# Side-chain requirements of a nanobody directed at a bacterial VOC family protein

The surface covered by the nanobody consisted of a group of β-strands and adjoining loops in its target, a bacterial VOC family protein. It presented a mixture of aromatic, aliphatic and charged side chains.

Target sequence: MSDGIGFIGFRTDRFDSMVRLFRDLIGLEVIRETAGATWFRLGTDAELHVYADADPDHAFFTTGPVVGLRVDDVDATRARLEADGLEMLTAIERSATAAWCHFRGPDGTVLEIIGPARR

Starting nanobody sequence: QVQLVESGGGLVQAGGSLRLSCAASGFTFSNYEMGWYRQAPGKQRELVAAIGSLGFTNYGDSVKGRFTISRGNAKNTVYLQMNSLSVEDTAVYYCARTGEPGYYDPFDEENFYWGQGTQVTVSS

Predicted starting complex, target first:
């Protein structure tokens, strides 16, 4: 597992055009799609998601592309971010192997941390 | 159609090793989280190990340090290396695929696809 970026997320009112850009012009592999979301493989270690602006689950993606940074321990990192006074935007969510959450940086930028589902 | 076919189960003495394989077809294997689960008689099915499309792994507490999950994306196969086996490892082992591709698929076993299972029996 490499350090670095695990996620880049876009919320857009130009959904079809953005999907076309990544799928057809840049050539990223689609791994999942729904009516209002398309997920792309981004290399071996990350995903790129495009969400339509009508998606209520990502309405808080308001500051441009959301970067998800890989951390070794999402629970511990979230606790440090909260202790520093940063706004946490979601609870920790978990898949079979991963955990993640969203927060605002000091300038209001929406960001994500992601890591192993358990530490 | 999604198919998951387990192999490698059998009878083994305590302290021994086995390697399970799960051949997958009907979907783009490299895009999905895969896992091994087991069910002993009279018990609920439990996580043994999971491996994500981005290399994250997750292990049940009772198997950490003894079992290793891996995947061969070129062969559409997920593996479980089981070392230092004990009688408590006796169970039917099931290969599983999560319901949606990617590692941002919130955990929900009701949406998983399951193989038929392979019996592992550890004798003392």
């Amino acid at each position: 597992m490499s350090d670095g970026i695990g996620f880049i997320g876009f919320r857009t009112d130009r959904f079809d055009s953005m999907v076309r850009l990544f799928r057809d012009l840049i050539g990223l592999e689609v791994i999942r799609e729904t009516a209002g979301a398309t997920w792309f493989r981004l290399g071996t270690d990350a995903e790129l998601h495009v969400y339509a602006d009508a998606d209520p689950d990502h309405a808080f993606f308001t500051t441009g592309p959301v970067v998800g940074l890989r951390v070794d321990d999402v629970d511990a990192t979230r606790a440090r971010l909260e202790a520093d006074g940063l706004e946490m935007l979601t609870a920790i969510e978990r898949s079979a192997t991963a955990a993640w959450c969203h927060f605002r940086g000091p300038d209001g930028t929406v960001l994500e941390i992601i890591g192993p589902a358990r530490r | 159609q999604v198919q998951l076919v387990e192999s490698g189960g059998g009878l083994v003495q305590a302290g021994g090793s086995l390697r399970l394989s799960c051949a997958a077809s009907g979907f783009t294997f490299s895009n999905y989280e895969m896992g091994w689960y087991r069910q002993a008689p009279g018990k609920q099915r439990e996580l043994v190990a999971a491996i994500g499309s981005l290399g994250f792994t997750n292990y049940g507490d009772s198997v950490k340090g003894r079992f290793t999950i891996s995947r061969g994306n070129a062969k559409n196969t997920v593996y479980l290396q089981m070392n230092s086996l004990s009688v408590e490892d006796t169970a039917v082992y099931y290969c599983a695929r999560t319901g949606e591709p990617g590692y941002y698929d919130p955990f929900d076993e009701e949406n998983f696809y399951w193989g038929q299972g392979t019996q592992v029996t550890v004798s003392s």

All structures and outcomes described here were computed, and none was tested experimentally. Residues are numbered sequentially along each chain, without an antibody numbering scheme. Each step made one or more replacements in the running best, initially the starting nanobody.

## 1. G99N/G102H/Y104K

In the binder's CDR3, G99 had no stable contact, G102 grazed target I31 and E47, and Y104 lay against target F7, H49, W100, E112 and I114, hydrogen bonding to E112. Our calculations indicated that G99N/G102H/Y104K favored complex formation, and the variant became the running best.

The binder shifted, and H102 settled among target F7, W39, H49, W100 and E112, taking over the hydrogen bond. N99 and K104 only brushed target S95 and D57, respectively. Histidine's polar ring plausibly suited this aromatic pocket and its carboxylate, although its contribution was not isolated.

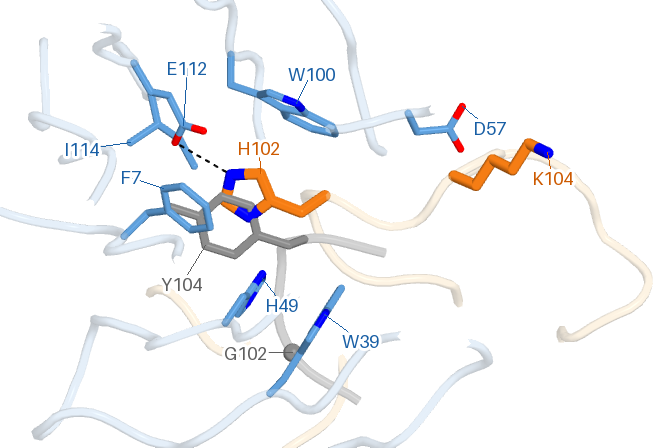
Y104K and G102H near target F7, W39, H49, W100 and E112, with the old binder laid onto the new pose (old side chains gray, new orange, target residues blue). Throughout, dashed lines are the polar contacts of just the one model drawn; only those that persist from model to model count as bonds in the text.

## 2. E100G/Y103F

Both CDR3 residues met target R32, E100 through a salt bridge and Y103 through packing. Compared with the running best, E100G/Y103F was predicted to enhance affinity, and both replacements were carried forward.

G100 lightly touched target S95 and W100, while F103 rested on target R32 and W39. Binder E33 gained hydrogen bonds to the backbone of target A96 and T97. Glycine's conformational freedom or the additional aromatic packing may have outweighed the lost salt bridge.

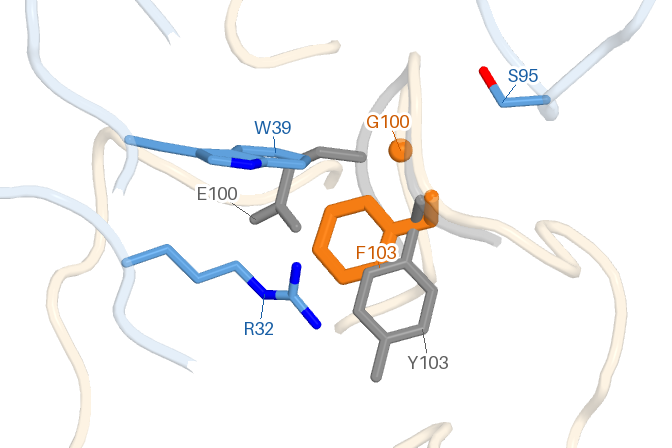
Y103F and E100G beside target R32, W39 and S95.

## 3. F56W/H102S/F107P

F56 in CDR2 covered target T97, A98 and I114 to P116, H102 filled the aromatic pocket, and F107 in CDR3 lay along target R94 to A96. Owing to F56W/H102S/F107P, the modelled complex weakened greatly, and the running best was retained.

In a shifted pose, W56 held much the same patch, but S102 reached only target W39 and E47, and P107 only target S95. Loss of ring packing at either CDR3 position could have been responsible.

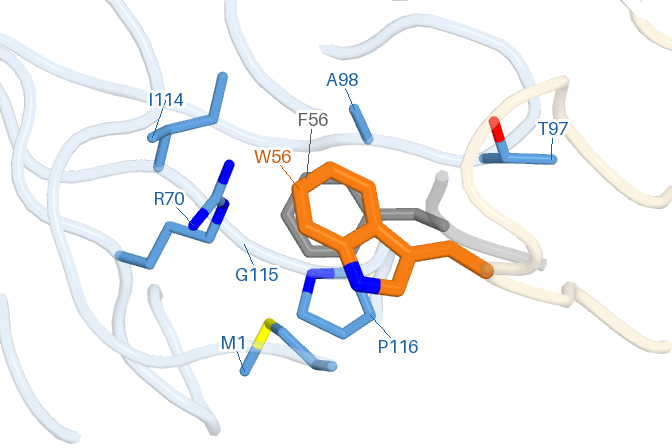
F56W with target R70, T97, A98 and I114 to P116.

## 4. G100A/F103L

Binder G100 skimmed target S95 and W100, and F103 leaned on target R32 and W39. In the presence of G100A/F103L, predicted binding appeared diminished, and the pair was dropped.

A100 now met target W39, while L103 kept the partners of phenylalanine. The loop may have accommodated a methyl group poorly, or leucine may have matched the flat arginine and tryptophan groups less well than a ring.

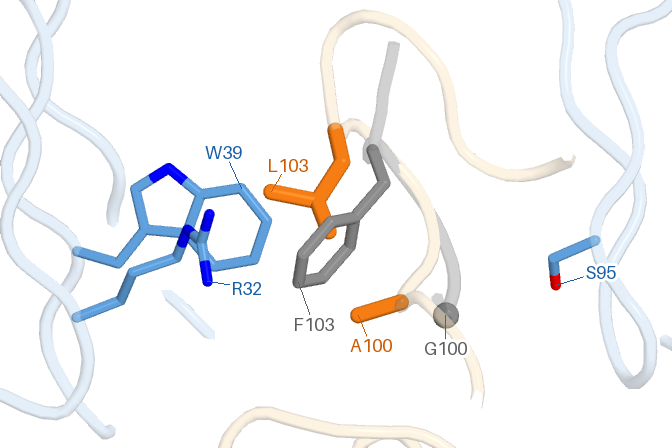
F103L and G100A near target R32, W39 and S95.

## 5. H102S/F103Y/K104Y

Binder H102 occupied the pocket, F103 contacted target R32 and W39, and K104 formed a salt bridge with target D57. When H102S/F103Y/K104Y was evaluated, the result was predicted to be a far looser binder than the running best and was discarded.

The variant could not be placed reliably, leaving its contacts unknown. Restoring the original tyrosines apparently did not compensate for removing histidine.

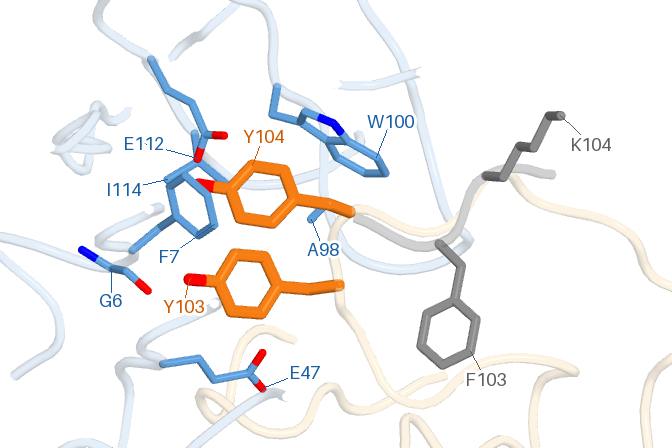
F103Y and K104Y near target G6, F7, E47, W100 and E112, with the variant laid onto the earlier design's pose.

## 6. K104W

This step altered only the CDR3 lysine paired with target D57. Our calculations indicated that K104W was roughly neutral toward complex formation, and lysine stayed.

W104 made only glancing contact with target D57, while binder Y32 and N99 gained contacts with target R32. The salt bridge thus seemed dispensable, whether because it contributed little or because these gains offset its loss.

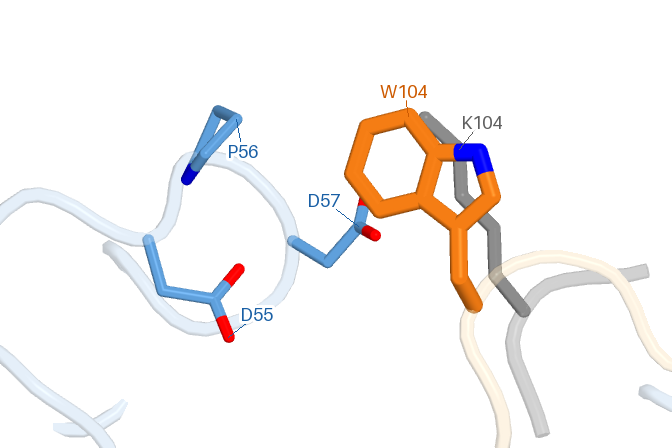
K104W beside target D55, P56 and D57.

## 7. G100Q

Binder G100 had only marginal contact with target S95 and W100. Relative to the running best, G100Q was predicted to reduce affinity and was not kept.

Q100 pressed against target W39, as alanine had. Since designs with glutamate, alanine or glutamine here all trailed their glycine counterpart, the loop probably benefited from glycine's flexibility or small size.

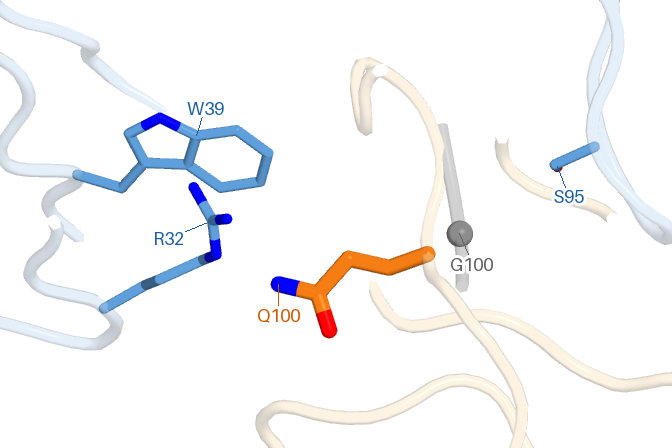
G100Q with target R32, W39 and S95.

## 8. G100E/H102G

Two CDR3 positions reverted to their starting residues: G100, near target S95 and W100, and H102, bonded to target E112 in the pocket. Owing to G100E/H102G, the computed complex weakened sharply, so the running best stood.

E100 regained its salt bridge with target R32, but G102 had no lasting contact, and binder F103 lost its packing against that arginine. With neither H102 nor the original Y104 available, the vacated pocket was the likely main cost.

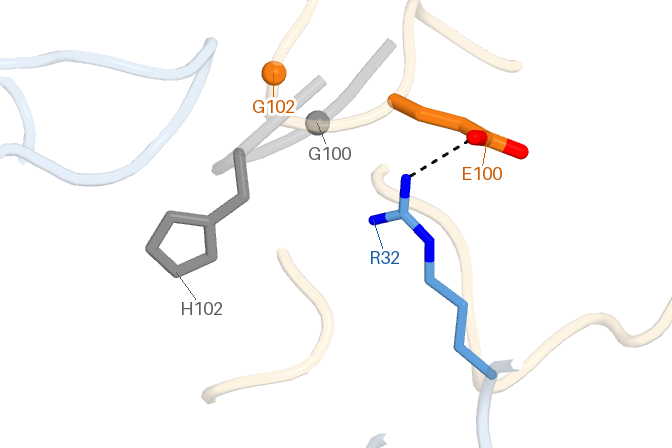
H102G and G100E near target R32, with the old binder laid onto the new pose.

## 9. P101Q

P101 in CDR3 sat against target A98 and W100. In the presence of P101Q, predicted binding appeared essentially unaffected, and proline was retained.

Q101 hydrogen bonded to target E47 and contacted target W100 and I114, while binder E33 lost its hold on target A96. These gains and losses may have cancelled.

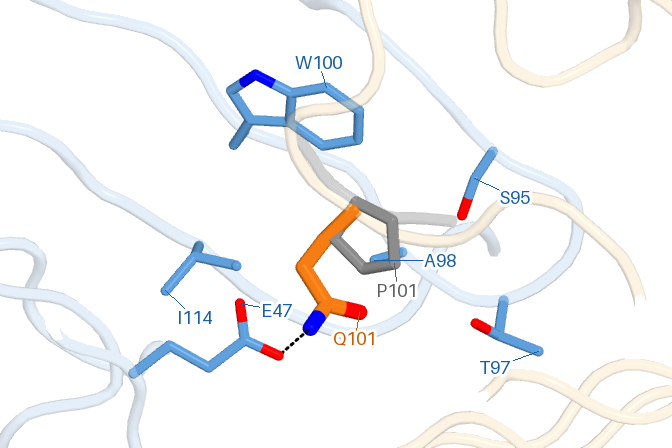
P101Q among target E47, A98, W100 and I114.

## 10. F29V

F29 in CDR1 made no persistent contact with the target. On evaluation, F29V gave a predicted tighter binder than the running best, which it succeeded.

V29 likewise stayed off the target, but nearby binder residues engaged target R32, N31 through a backbone hydrogen bond and Y32 through packing. Binder K64 also no longer lay near the similarly charged target R118. The effect was presumably indirect, perhaps a resettling of CDR1 around the smaller side chain.

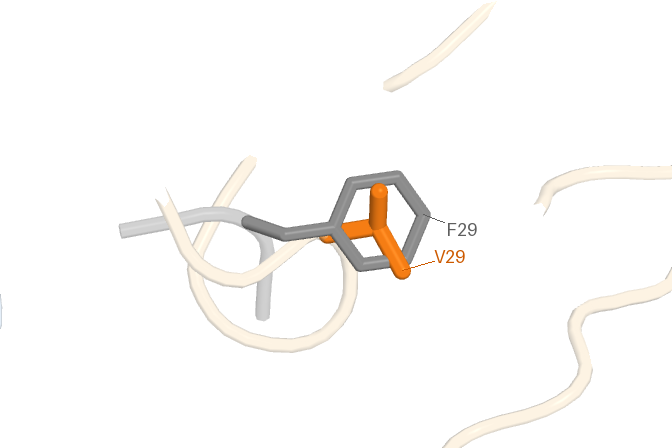
F29V, with no target residue close enough to be drawn.

## 11. F56Y

The ring of binder F56 covered target R70, T97, A98 and I114 to P116. Our calculations indicated that F56Y was approximately neutral toward complex formation, and it was not adopted.

Y56 kept most of this packing, reached target M1 and hydrogen bonded to target R70. The shared ring seemed to supply what mattered, with no net benefit from the hydroxyl.

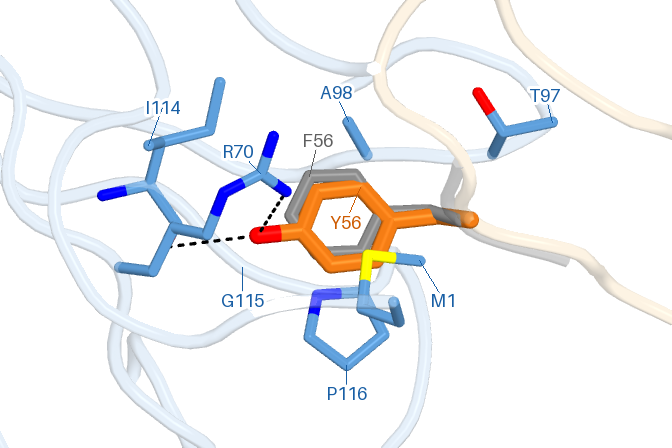
F56Y with target M1, R70, T97, A98 and I114 to P116.

## 12. G55K

G55 in CDR2 lay just within reach of target D45. Compared with the running best, G55K was predicted to leave affinity about the same, and glycine remained.

K55 formed a salt bridge with target D45 and a hydrogen bond to the backbone of target T44. The cost of desolvating and ordering a flexible lysine may have consumed the gain.

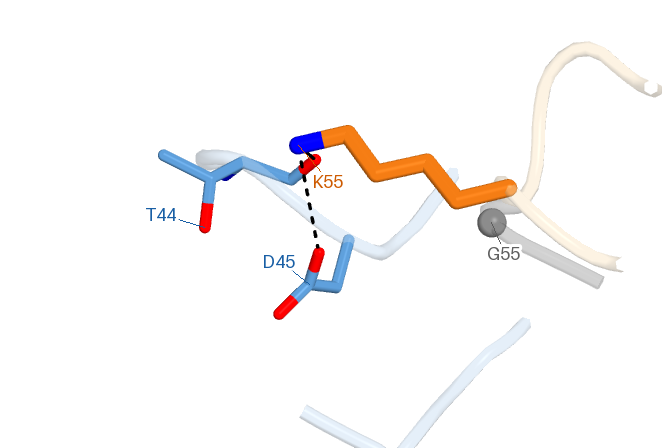
G55K beside target T44 and D45.

## 13. E33L/F56Q/H102S

E33 in CDR1 hydrogen bonded to the target loop from S95 to T97, F56 covered the patch around target I114, and H102 filled the pocket. Owing to E33L/F56Q/H102S, the predicted complex weakened severely, and the variant was rejected.

No dependable binding orientation emerged. Removing a polar network and two rings together probably left too little anchorage, though the loss could not be apportioned.

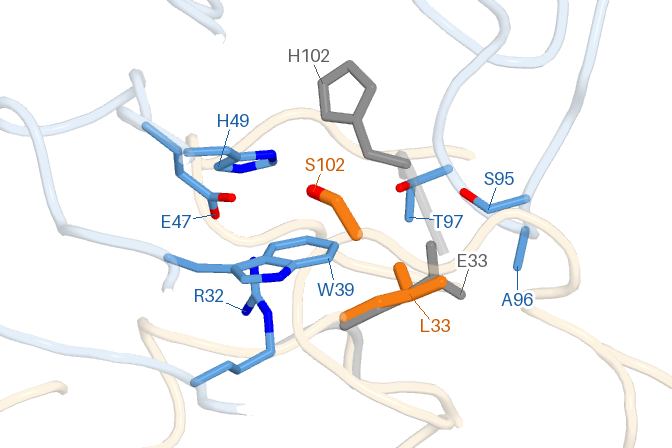
H102S and E33L near target W39, H49 and S95 to T97, with the variant laid onto the earlier design's pose.

## 14. F56N/K104R

Binder F56 lay across target R70, T97, A98 and I114 to P116, while K104 paired with target D57. In the presence of F56N/K104R, computed binding appeared diminished, and neither replacement was kept.

N56 offered only a hydrogen bond to the backbone of target T97, and R104 touched target D57 without a salt bridge. As that bridge had seemed dispensable in step 6, the missing ring was the likelier cause.

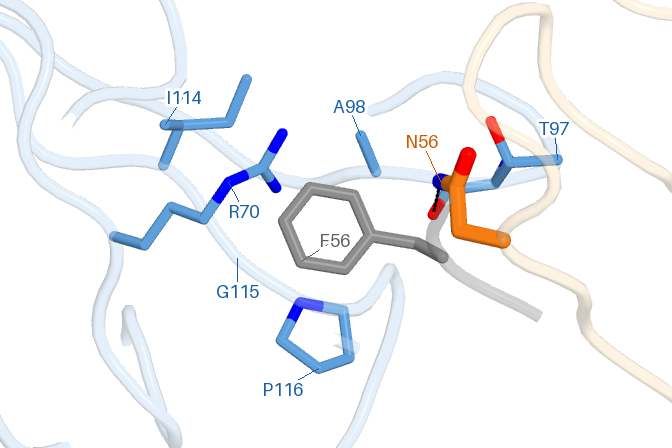
F56N with target R70, T97, A98 and I114 to P116.

## 15. S53V/H102S/P106T

S53 in CDR2 hydrogen bonded to target R41 and E47; in CDR3, H102 held the pocket and P106 rested on target R94, S95 and W100. When evaluated, S53V/H102S/P106T yielded a much looser predicted binder than the running best and was set aside.

The pose moved, V53 and T106 made only faint contacts, and S102 again reached just target W39 and E47. Every variant carrying H102S had fared far worse, which implicated the pocket, although that replacement was never made alone.

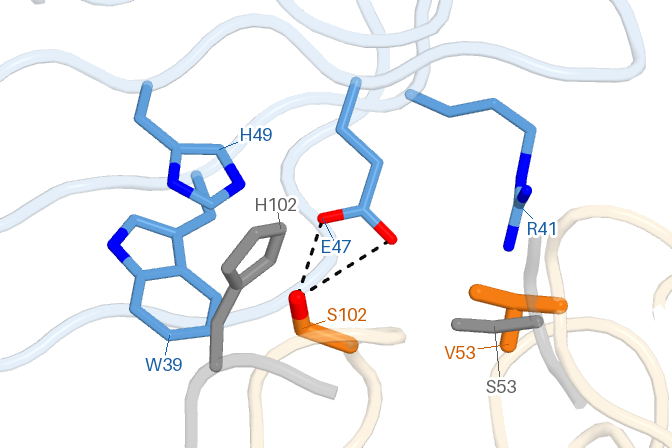
H102S and S53V near target W39, R41, E47 and H49, with the old binder laid onto the new pose.

## 16. Y32A/G52M/N99P

Y32 in CDR1 lay against target R32 and hydrogen bonded to the backbone of target I31. G52 in CDR2 and N99 in CDR3 grazed target T97 and S95, respectively. Our calculations indicated that Y32A/G52M/N99P strongly disfavored complex formation, leaving the running best unchanged.

M52 packed against target T97, whereas A32 and P99 had no stable partners. Lost tyrosine contacts, added bulk in CDR2 or proline's constraint on CDR3 could each have contributed.

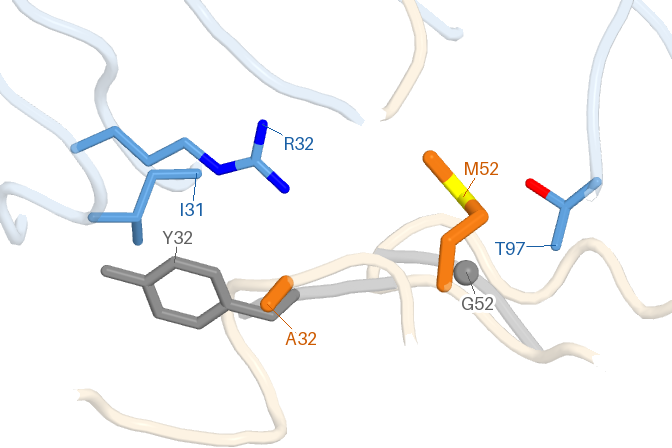
Y32A and G52M near target I31, R32 and T97.

## 17. N31M/F56N/N99H

N31 in CDR1 hydrogen bonded to target E29, R32 and R41, F56 covered the patch around target I114, and N99 brushed target S95. Against the running best, N31M/F56N/N99H was predicted to reduce affinity greatly and was not carried forward.

M31 touched target E29 and I31 without hydrogen bonding, N56 bonded only to target T97, and the backbone of H99 bonded to target R32. The larger loss than in step 14 suggested a role for the polar contacts of N31, although N99H could also have mattered.

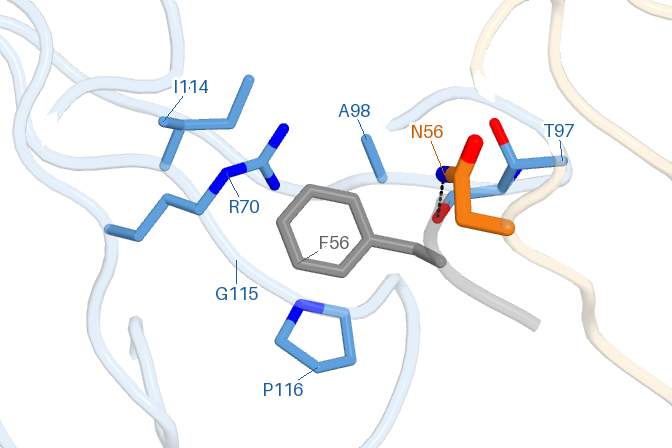
F56N beside target R70, T97, A98 and I114 to P116.

## 18. P101L

Binder P101, next to the pocket histidine, contacted target A98 and W100. Owing to P101L, the modelled complex weakened, and proline was kept.

L101 met target H49, W100 and I114, while binder S53 lost its backbone hydrogen bond to target R41. Because glutamine had been tolerated, proline's rigidity alone was an unlikely explanation. Leucine may instead have added bulk near target E47 without a compensating hydrogen bond.

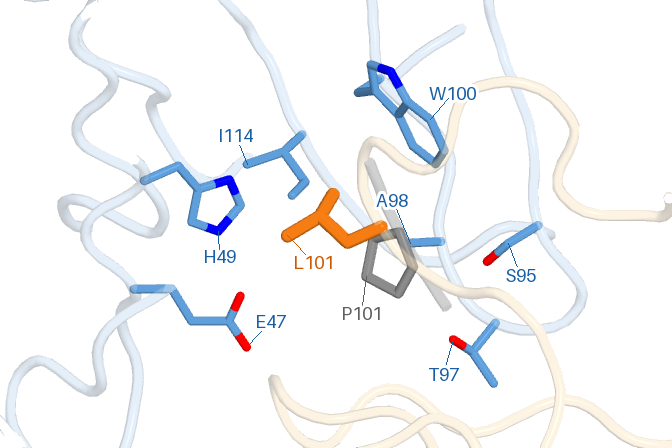
P101L among target E47, H49, A98, W100 and I114.

## The final design and the preferences of the target

The best design overall arose in step 10 and carried F29V/G99N/E100G/G102H/Y103F/Y104K. It was predicted to bind far better than the starting nanobody, with a confidently modelled interface.

Final sequence: QVQLVESGGGLVQAGGSLRLSCAASGFTVSNYEMGWYRQAPGKQRELVAAIGSLGFTNYGDSVKGRFTISRGNAKNTVYLQMNSLSVEDTAVYYCARTNGPHFKDPFDEENFYWGQGTQVTVSS

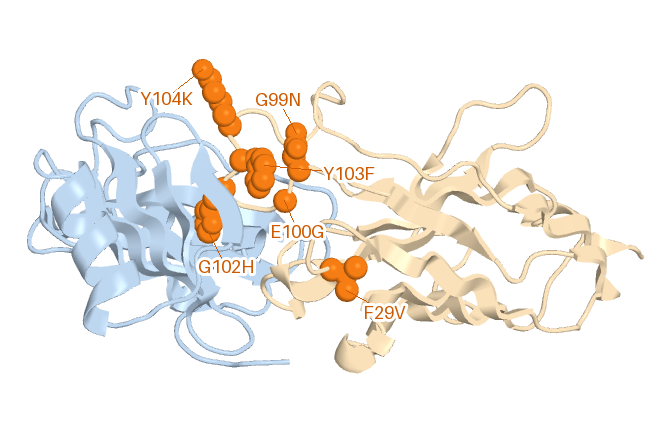
The final complex, with the target pale blue, the binder pale orange and side chains that differ from the start as orange spheres.

The predictions favored histidine at binder position 102, seated among target F7, W39, H49 and W100 and bonded to E112, together with phenylalanine or tyrosine at binder position 56, over the patch around target I114. In the binder's loops they preferred glycine at 100, proline or glutamine at 101, and valine over phenylalanine at 29. Polar binder residues N31, E33 and S53 supplied hydrogen bonds, while the rings of Y32, F103, P106 and F107 supplied packing, though none of these was varied alone.

The calculations argued against replacing the rings at binder positions 56 and 102 with small or polar non-aromatic residues, a pattern drawn from combined replacements. They also disfavored a side chain at 100 and leucine at 101. Salt bridges from positions 55 and 104 made little predicted difference, suggesting that this surface rewarded well-seated rings more than additional charge pairs.